A nanobody against a bacterial DUF1653 domain-containing protein

Target sequence: MSDDNTASTADGESFGVEPGTYRHFKGARYEVIGVGRHSETEEPYVFYQTTTTPPTSWVRPLVMFVEPVSRDGYEGPRFARVEDAAD

Starting nanobody: QVQLVESGGGLVQAGGSLRLSCAASGSFDRILSMGWYRQAPGKERELVAAIVRDGYRHYADSVKGRFTISRDNAKNTVYLQMNSLKPEDTAVYYCNFVVTSIIGGRRRDDVYWGKGTPVTVSS

Predicted complex (target, then binder):
């Protein structure tokens, strides 16, 4: 079977965008809670929150969450996973 | 280091077709998305189509129904089939990969671009 026949990845819900801390290219941190599909279009969306108390909740199409940004001297993904030493 | 090699651009008459290809080589663990962007002279670069890791395909409104993105994950290759081409599709087309590498147990996401392949659609 071709790879185009595979609707889901081995990662399932994250689709390569795993729960955890991400940094927006402007520097702010967010917590990705999960990835879900729009129930009618099946487009994957990322559910994420600010780190404030209380948090603000956001959703964004996955394609836009990972899209490249070339702005203000930065070249990279819009949101990048940070491997925080939260321990 | 990841290198992207594009092919398939060129000159075509309006109503014609072209197929673009872009293959990634180098070291990475996962592909988060593959896509095609284009830039016409004097305009900002715009998304044409993208396919994300789960296979969902996204298209700009201006190309829906005419362009088809596809991929071969075994070859780390993305394709753009461009049908019913119009003069306004004239641009340099760039492929784009967003990838993940795990280095020492740490995840790093990186963005790579091809050098661009010109497409000219004559009227």
């Amino acid at each position: 079977m071709s790879d185009d026949n595979t609707a889901s990845t081995a990662d399932g819900e994250s689709f390569g965008v795993e729960p955890g801390t991400y940094r927006h290219f402007k520097g702010a941190r967010y917590e990705v809670i999960g990835v879900g599909r729009h129930s009618e279009t099946e487009e994957p969306y990322v559910f994420y929150q600010t780190t404030t108390t209380p948090p603000t909740s956001w959703v964004r199409p996955l394609v836009m969450f990972v899209e490249p940004v070339s702005r203000d001297g930065y070249e990279g993904p819009r949101f990048a996973r940070v491997e925080d030493a939260a321990d | 280091q990841v290198q992207l090699v594009e092919s398939g651009g060129g000159l075509v008459q309006a109503g014609g077709s072209l197929r673009l290809s872009c293959a990634a080589s180098g070291s990475f663990d996962r592909i988060l998305s593959m896509g095609w962007y284009r830039q016409a002279p004097g305009k900002e670069r715009e998304l044409v189509a993208a396919i994300v890791r789960d296979g969902y395909r996204h298209y700009a409104d201006s190309v829906k129904g005419r362009f088809t993105i596809s991929r071969d994950n075994a070859k780390n290759t993305v394709y753009l089939q461009m049908n019913s081409l119009k003069p306004e599709d004239t641009a340099v087309y760039y492929c784009n990969f967003v990838v993940t590498s795990i280095i020492g147990g740490r995840r790093r996401d990186d963005v790579y671009w091809g050098k661009g392949t010109p497409v000219t659609v004559s009227s």

The site took in a target loop around Phe15 and Gly16, strand residues Arg37 and Glu42 to Pro44, a helix bearing Leu62, Val63 and Val66, and the stretch from Pro68 to Glu83. Numbering is sequential along each chain, not by an antibody scheme. All structures and binding effects here came from computation, and none from measurement.

1. Arg30→Asn + Tyr56→Lys was predicted to be severely damaging. The binder's Arg30, in CDR1, had formed a salt bridge with target Glu18, while Tyr56, in CDR2, had lain against target Glu42, Glu43 and Pro44. The variant had no reliable binding mode, so neither change could be blamed individually.

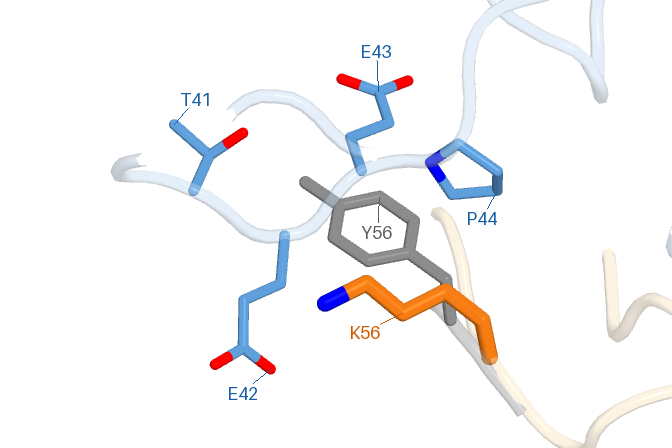
Tyr56→Lys beside target Thr41 to Pro44, with the old side chain gray, the new one orange and target residues blue. Throughout, dashed lines are the polar contacts of just the one model drawn; the text counts only contacts that most of the models share.

2. Arg53→Ser + Val111→Gln was expected to hurt badly, and no convincing complex emerged. Arg53 in CDR2 had paired with target Asp11 and rested on Phe15; Val111 in CDR3 had covered target Pro68, Gly76 and Pro77. Serine probably lacked the reach for the first job, and polar glutamine may have suited the second poorly.

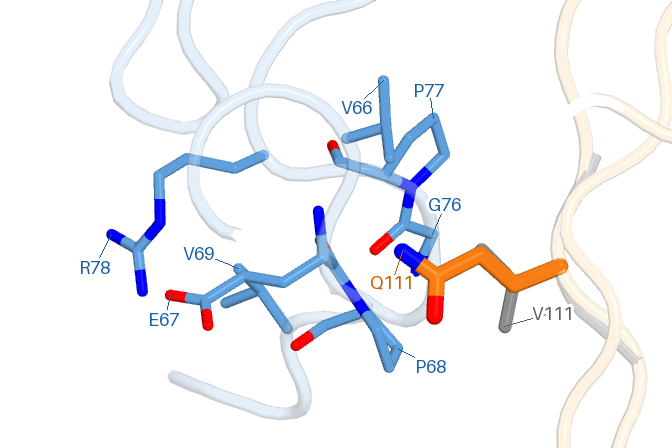
Val111→Gln, laid onto the earlier design's pose, near target Pro68, Gly76 and Pro77.

3. For Ser33→Pro + Arg106→Ser, the prediction was heavy damage, again without a dependable placement. Ser33 in CDR1 had only grazed target Val66, and Arg106 in CDR3 had leaned on target Glu83. These modest contacts explained little, though proline could have distorted the CDR1 backbone.

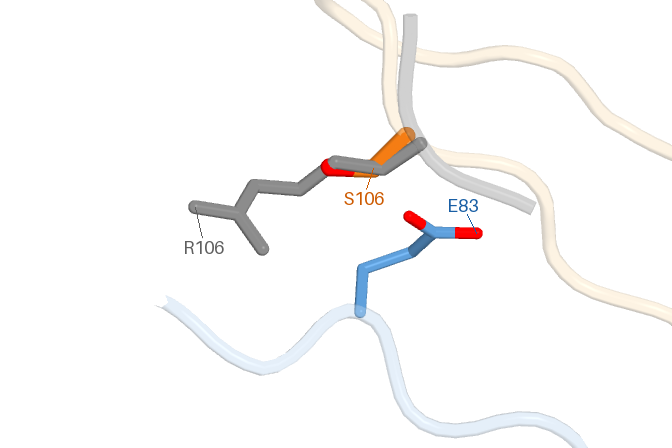
Arg106→Ser, laid onto the earlier design's pose, beside target Glu83.

4. Ile51→Asp + Tyr56→Arg was also predicted to be highly damaging, leaving the docking uncertain. Ile51 in CDR2 had just brushed target Asp4, an unpromising neighbor for another acid. Arginine at 56 might have complemented target Glu42 and Glu43, but like lysine it gave up the tyrosine ring.

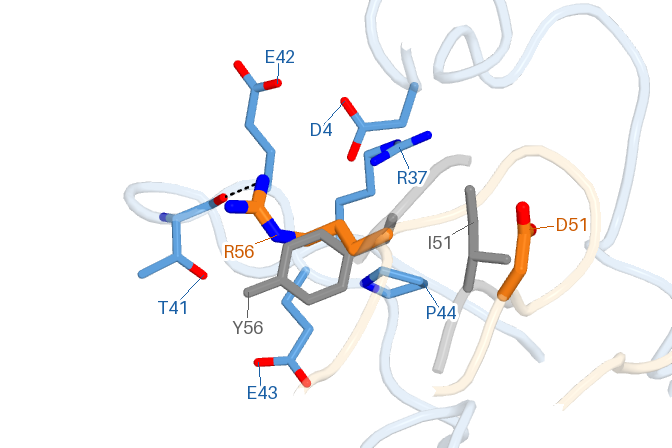
Tyr56→Arg + Ile51→Asp, with target Asp4, Arg37 and Thr41 to Pro44.

5. Ile51→Pro + Arg106→His was predicted to be tolerated, with no real gain, and the starting sequence remained the working design. Pro51 skimmed target Phe15, and His106 kept only a faint contact with target Glu83. The binder shifted, gaining packing on target Val35, Pro44 and Leu62 while losing some on Phe15 and Pro77. Neither original side chain appeared indispensable.

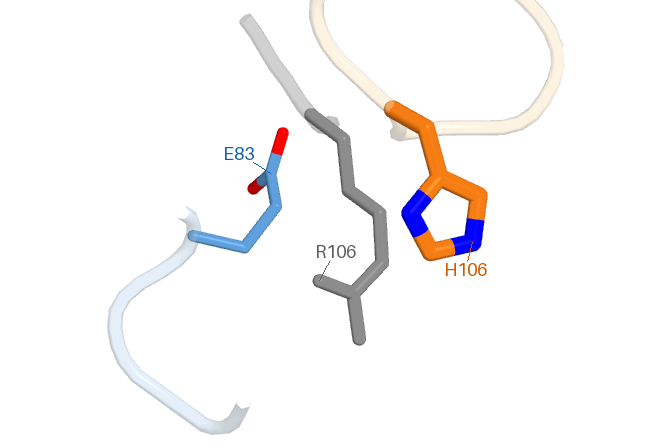
Arg106→His next to target Glu83.

6. Ser33→Leu + Arg57→Val was expected to help and became the working design. Where serine had hardly reached target Val66, leucine packed against both Val63 and Val66. In CDR2, Val57 gave up the arginine's salt bridge to target Asp4 and made no lasting contact. Covering the helix's nonpolar face was the likelier source of the gain.

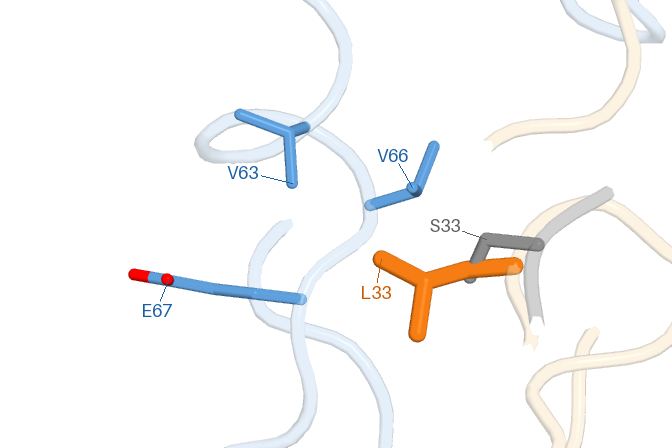
Ser33→Leu among target Val63, Val66 and Glu67.

7. Arg30→Phe + Asn96→Phe was predicted to be advantageous, and both changes were carried forward. Phe30 kept the packing on target Gly16 but surrendered the salt bridges Arg30 had by then made to Glu13 and Glu18. Phe96 in CDR3 lay on target Pro68, as asparagine had, and the binder's Val98 joined it there. Aromatic rings sit well on proline and on glycine's exposed backbone, so either change could have contributed.

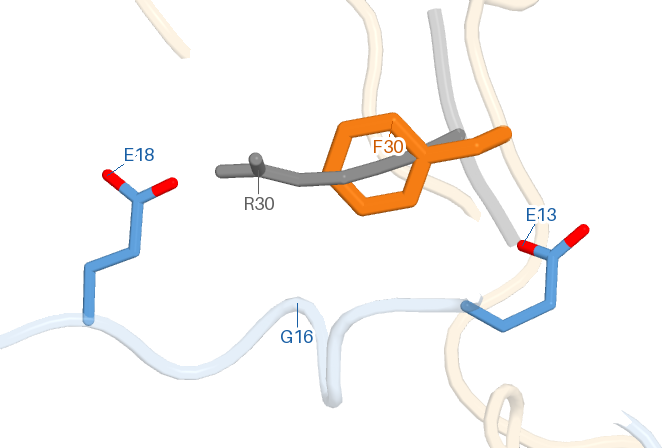
Arg30→Phe near target Glu13, Gly16 and Glu18.

8. Leu33→Arg + Phe96→Leu was expected to hurt. Arg33 hydrogen-bonded to the backbone of target Val63 and stretched across Val66, Glu67 and Pro68. Leu96 still met Pro68, but the binder's framework Tyr37 lost its packing there. A charge beside the valines, or less cover on the proline, may have outweighed the new bond.

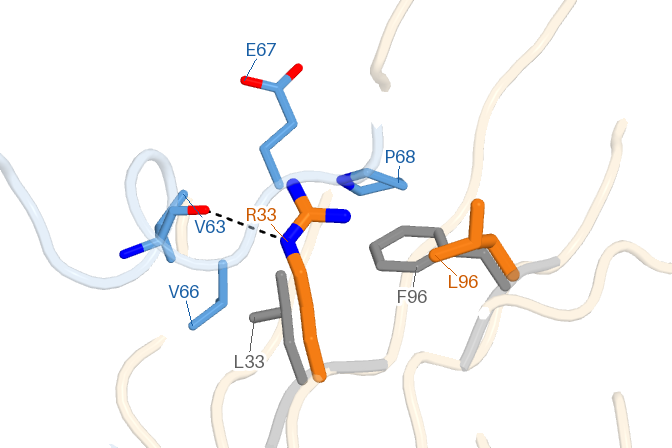
Leu33→Arg + Phe96→Leu, with target Val63, Val66, Glu67 and Pro68.

9. Severe damage was predicted for Val98→Ser + Asp109→Lys, both in CDR3, and the variant found no credible position on the target. Val98 had packed on target Pro68, while Asp109 had lightly touched Pro77, Ala80 and Arg81. Serine offered less nonpolar surface, and lysine may have been repelled by Arg81.

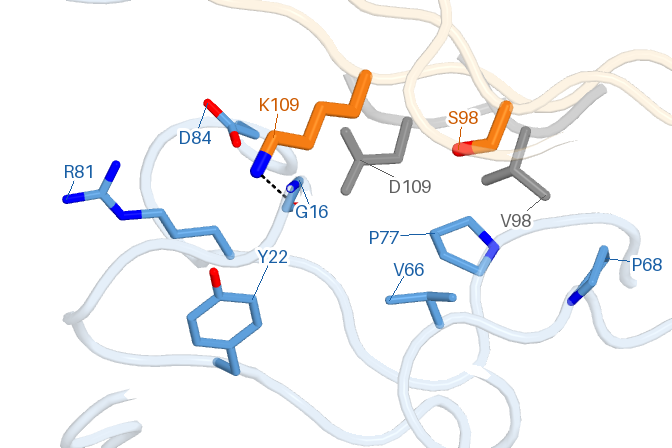
Asp109→Lys + Val98→Ser, with target residues including Pro68, Pro77 and Arg81.

10. Leu32→Gln + Asp54→Trp was expected to hurt greatly and gave no trustworthy complex. Leu32 in CDR1 had rested on target Gly16. Asp54 in CDR2 had packed on target Phe15 and formed a salt bridge with target Arg37, a pairing that bulky, uncharged tryptophan could not reproduce.

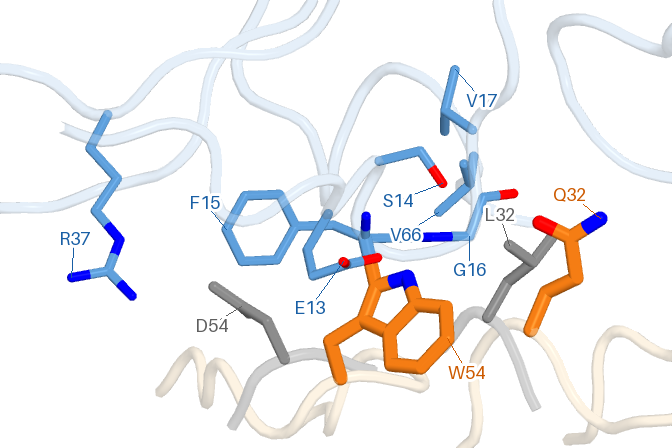
Asp54→Trp + Leu32→Gln, with target Glu13 to Val17, Arg37 and Val66.

11. Val52→Thr + Val57→Arg was predicted to be advantageous and became the working design. In CDR2, valine's packing on target Leu62 gave way to threonine's light touches on Pro44, Leu62 and Val63. Arg57, the original residue, returned without a persistent target contact. The contacts did not account for the gain.

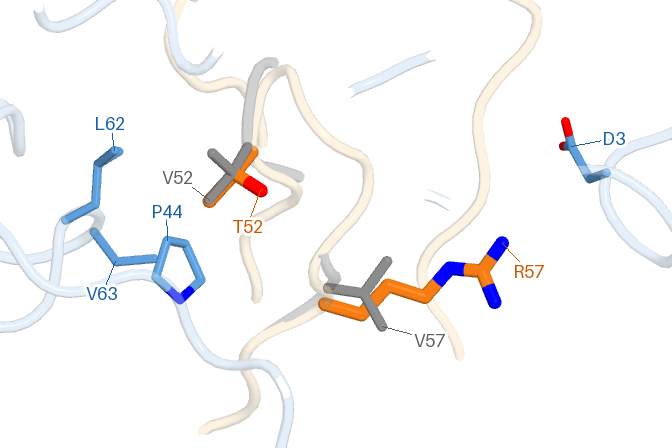
Val52→Thr + Val57→Arg, with target Asp3, Pro44, Leu62 and Val63.

12. With Leu33→Ser + Arg107→Tyr, the expectation was substantial harm. Leu33 had covered target Val63 and Val66. Arg107 in CDR3 had hydrogen-bonded to the backbone of target Gly16 and packed on Arg81 despite their like charges. Neither replacement held a steady contact, and the binder moved, losing hydrogen bonds from its Tyr37 to target Glu67 and from its Arg53 to the target Ser14 backbone.

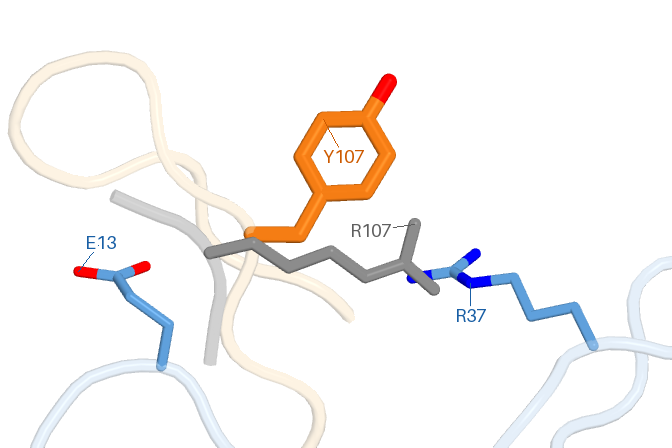
Arg107→Tyr, with the old binder laid onto the new pose and target Glu13 and Arg37 drawn.

13. Gly104→Ser + Val111→Ala, both in CDR3, was predicted to be tolerated, making too little difference to be kept. Position 104 had no stable target contact either way. Ala111 retained target Pro68 and Gly76, let go of Pro77 and added a backbone-to-backbone hydrogen bond with Glu75. The binder's Val98 and Asp109 took over Pro77, perhaps compensating for the smaller side chain.

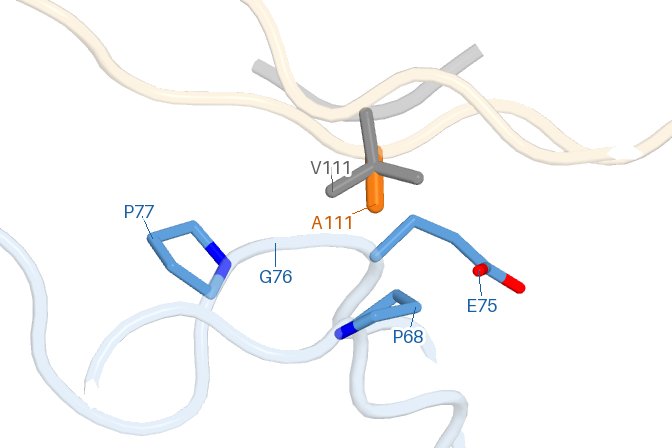
Val111→Ala among target Pro68, Glu75, Gly76 and Pro77.

14. Asp54→His + Phe96→Met was predicted to be very damaging. His54 stayed on target Phe15 but lost the salt bridge to target Arg37. Met96 still reached target Pro68, although the binder's Val98 no longer did, and the hydrogen bonds to target Glu67 and the Ser14 backbone disappeared. Mere contact apparently could not substitute for the acid, the ring or both.

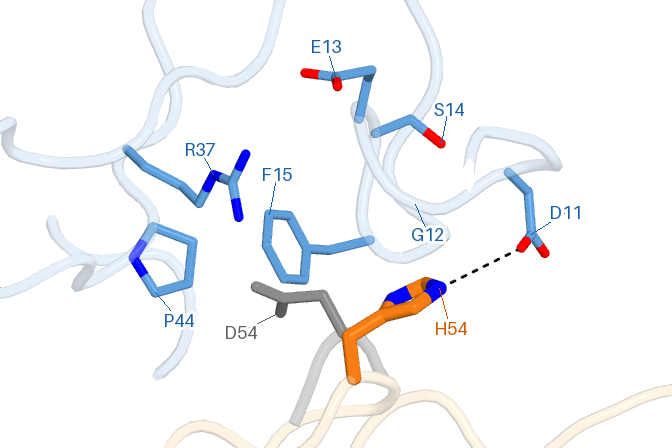
Asp54→His, with target Asp11 to Phe15, Arg37 and Pro44.

15. Arg53→Ser + Val98→Gln was expected to hurt severely, with no well-defined complex. In the working design, Arg53 hydrogen-bonded to target Ser14, including its backbone, and lay on Phe15, while Val98 rested on target Pro68. This echoed variants 2 and 9, though neither position was ever changed alone.

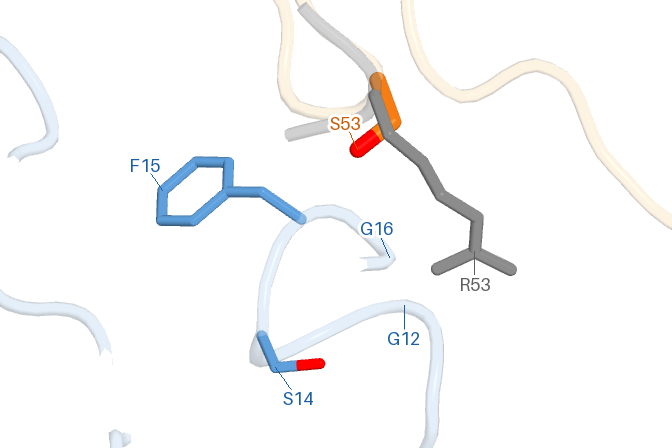
Arg53→Ser near target Gly12, Ser14, Phe15 and Gly16.

16. The prediction for Phe30→Pro + Ala50→Ser was major damage. Proline scarcely reached target Gly16, which the phenylalanine had covered, while CDR2 position 50 stayed in marginal contact with target Val63. The binder's Asp109 gained contacts with target Ala80 and the Arg81 backbone, but its Arg107 and Tyr37 lost their hydrogen bonds to Gly16 and Glu67. A looser hold on the Gly16 loop was a plausible cause.

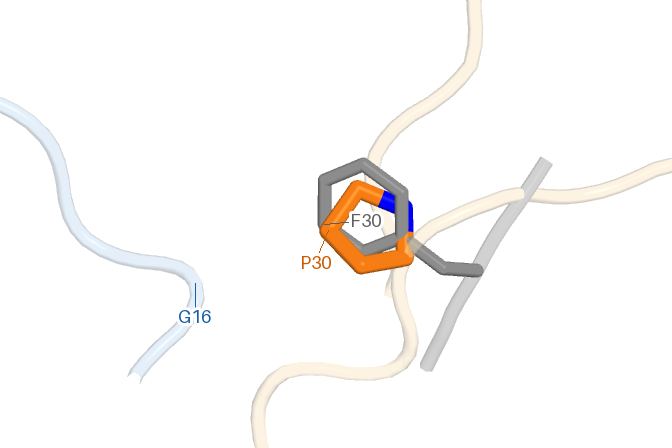
Phe30→Pro beside target Gly16.

17. Tyr56→Asp + Val111→Leu was expected to hurt. Asp56 gained a salt bridge with target Arg37 and kept Pro44, but left Glu42 and Glu43. Leu111 held target Pro68 and Gly76 and exchanged Pro77 for Glu75, and the binder's Tyr37 lost its bond to target Glu67. The new ion pair may have softened the loss of the tyrosine ring without repaying it.

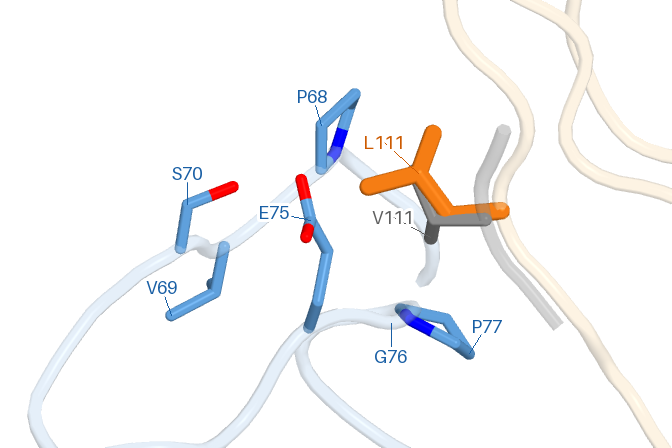
Val111→Leu near target Pro68 and Glu75 to Pro77.

18. Asp54→Lys + Tyr56→Ile was predicted to be strongly damaging. Lys54 still lay on target Phe15 but replaced the partner of target Arg37 with a like charge. Ile56 touched target Phe15 and Pro44 while abandoning Glu42 and Glu43. The binder's Arg53 also lost the target Ser14 backbone and its Val98 lost Pro68, suggesting that the disturbance spread.

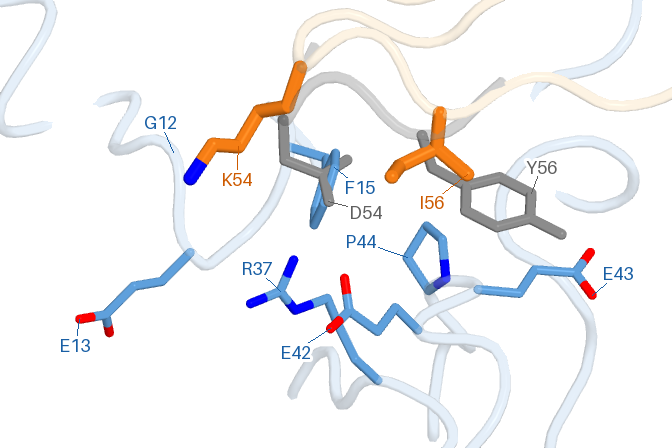
Asp54→Lys + Tyr56→Ile, with target residues including Phe15, Arg37 and Glu42 to Pro44.

19. Leu32→Ser + Arg107→Tyr was expected to hurt considerably. Ser32 only brushed target Phe15 and Gly16, where leucine had packed on Gly16. Tyr107 grazed target Arg81 and Asp84 and lacked the arginine's hydrogen bond to the Gly16 backbone. The binder's Thr52 settled onto target Leu62, but that seemingly could not offset a weaker grip on Gly16.

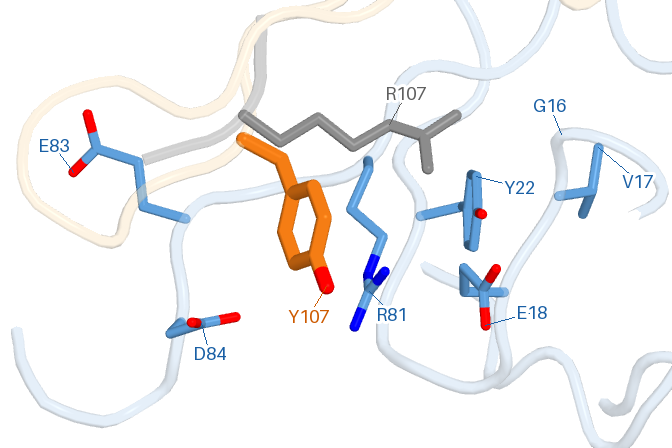
Arg107→Tyr, with target residues including Gly16, Glu18, Tyr22, Arg81 and Asp84.

The best design overall was variant 11, which differed from the start by Arg30→Phe + Ser33→Leu + Val52→Thr + Asn96→Phe. It was predicted to bind far better than the starting nanobody, with a confidently modelled interface.

Final sequence: QVQLVESGGGLVQAGGSLRLSCAASGSFDFILLMGWYRQAPGKERELVAAITRDGYRHYADSVKGRFTISRDNAKNTVYLQMNSLKPEDTAVYYCFFVVTSIIGGRRRDDVYWGKGTPVTVSS

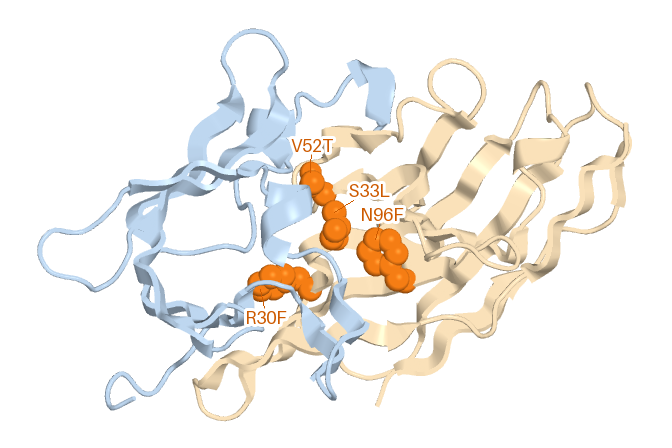
The final complex, with the target pale blue, the binder pale orange and side chains that differ from the start as orange spheres.

Changes always came in pairs, so the preference at each position remained an inference. The predictions favored aromatic and nonpolar cover on three parts of the target. Pro68 was enclosed by the binder's Phe96, Val98 and Val111 and by framework Tyr37 and Trp113, which also hydrogen-bonded to target Glu67 and Glu75, respectively. The helical valines were met by the binder's Leu33, with His58 alongside, and Gly16 by its Phe30 and Leu32.

Around these, the predictions favored a binder with an acid at 54 for target Arg37, tyrosine at 56 across target Glu42 to Pro44, and long hydrogen-bond donors, Arg53 and Arg107, for target Ser14 and the Gly16 backbone. Threonine at 52 accompanied a gain for unclear reasons, and there was some latitude at 51, 57, 104 and 106, and for alanine at 111. The predictions argued against replacing the residues at 53, 54, 56 and 107, against proline at 30 or 33, and against polar side chains at 32, 33, 98 or 111. Despite the target's many acidic residues, no variant that placed a new positive charge against it was predicted to bind better.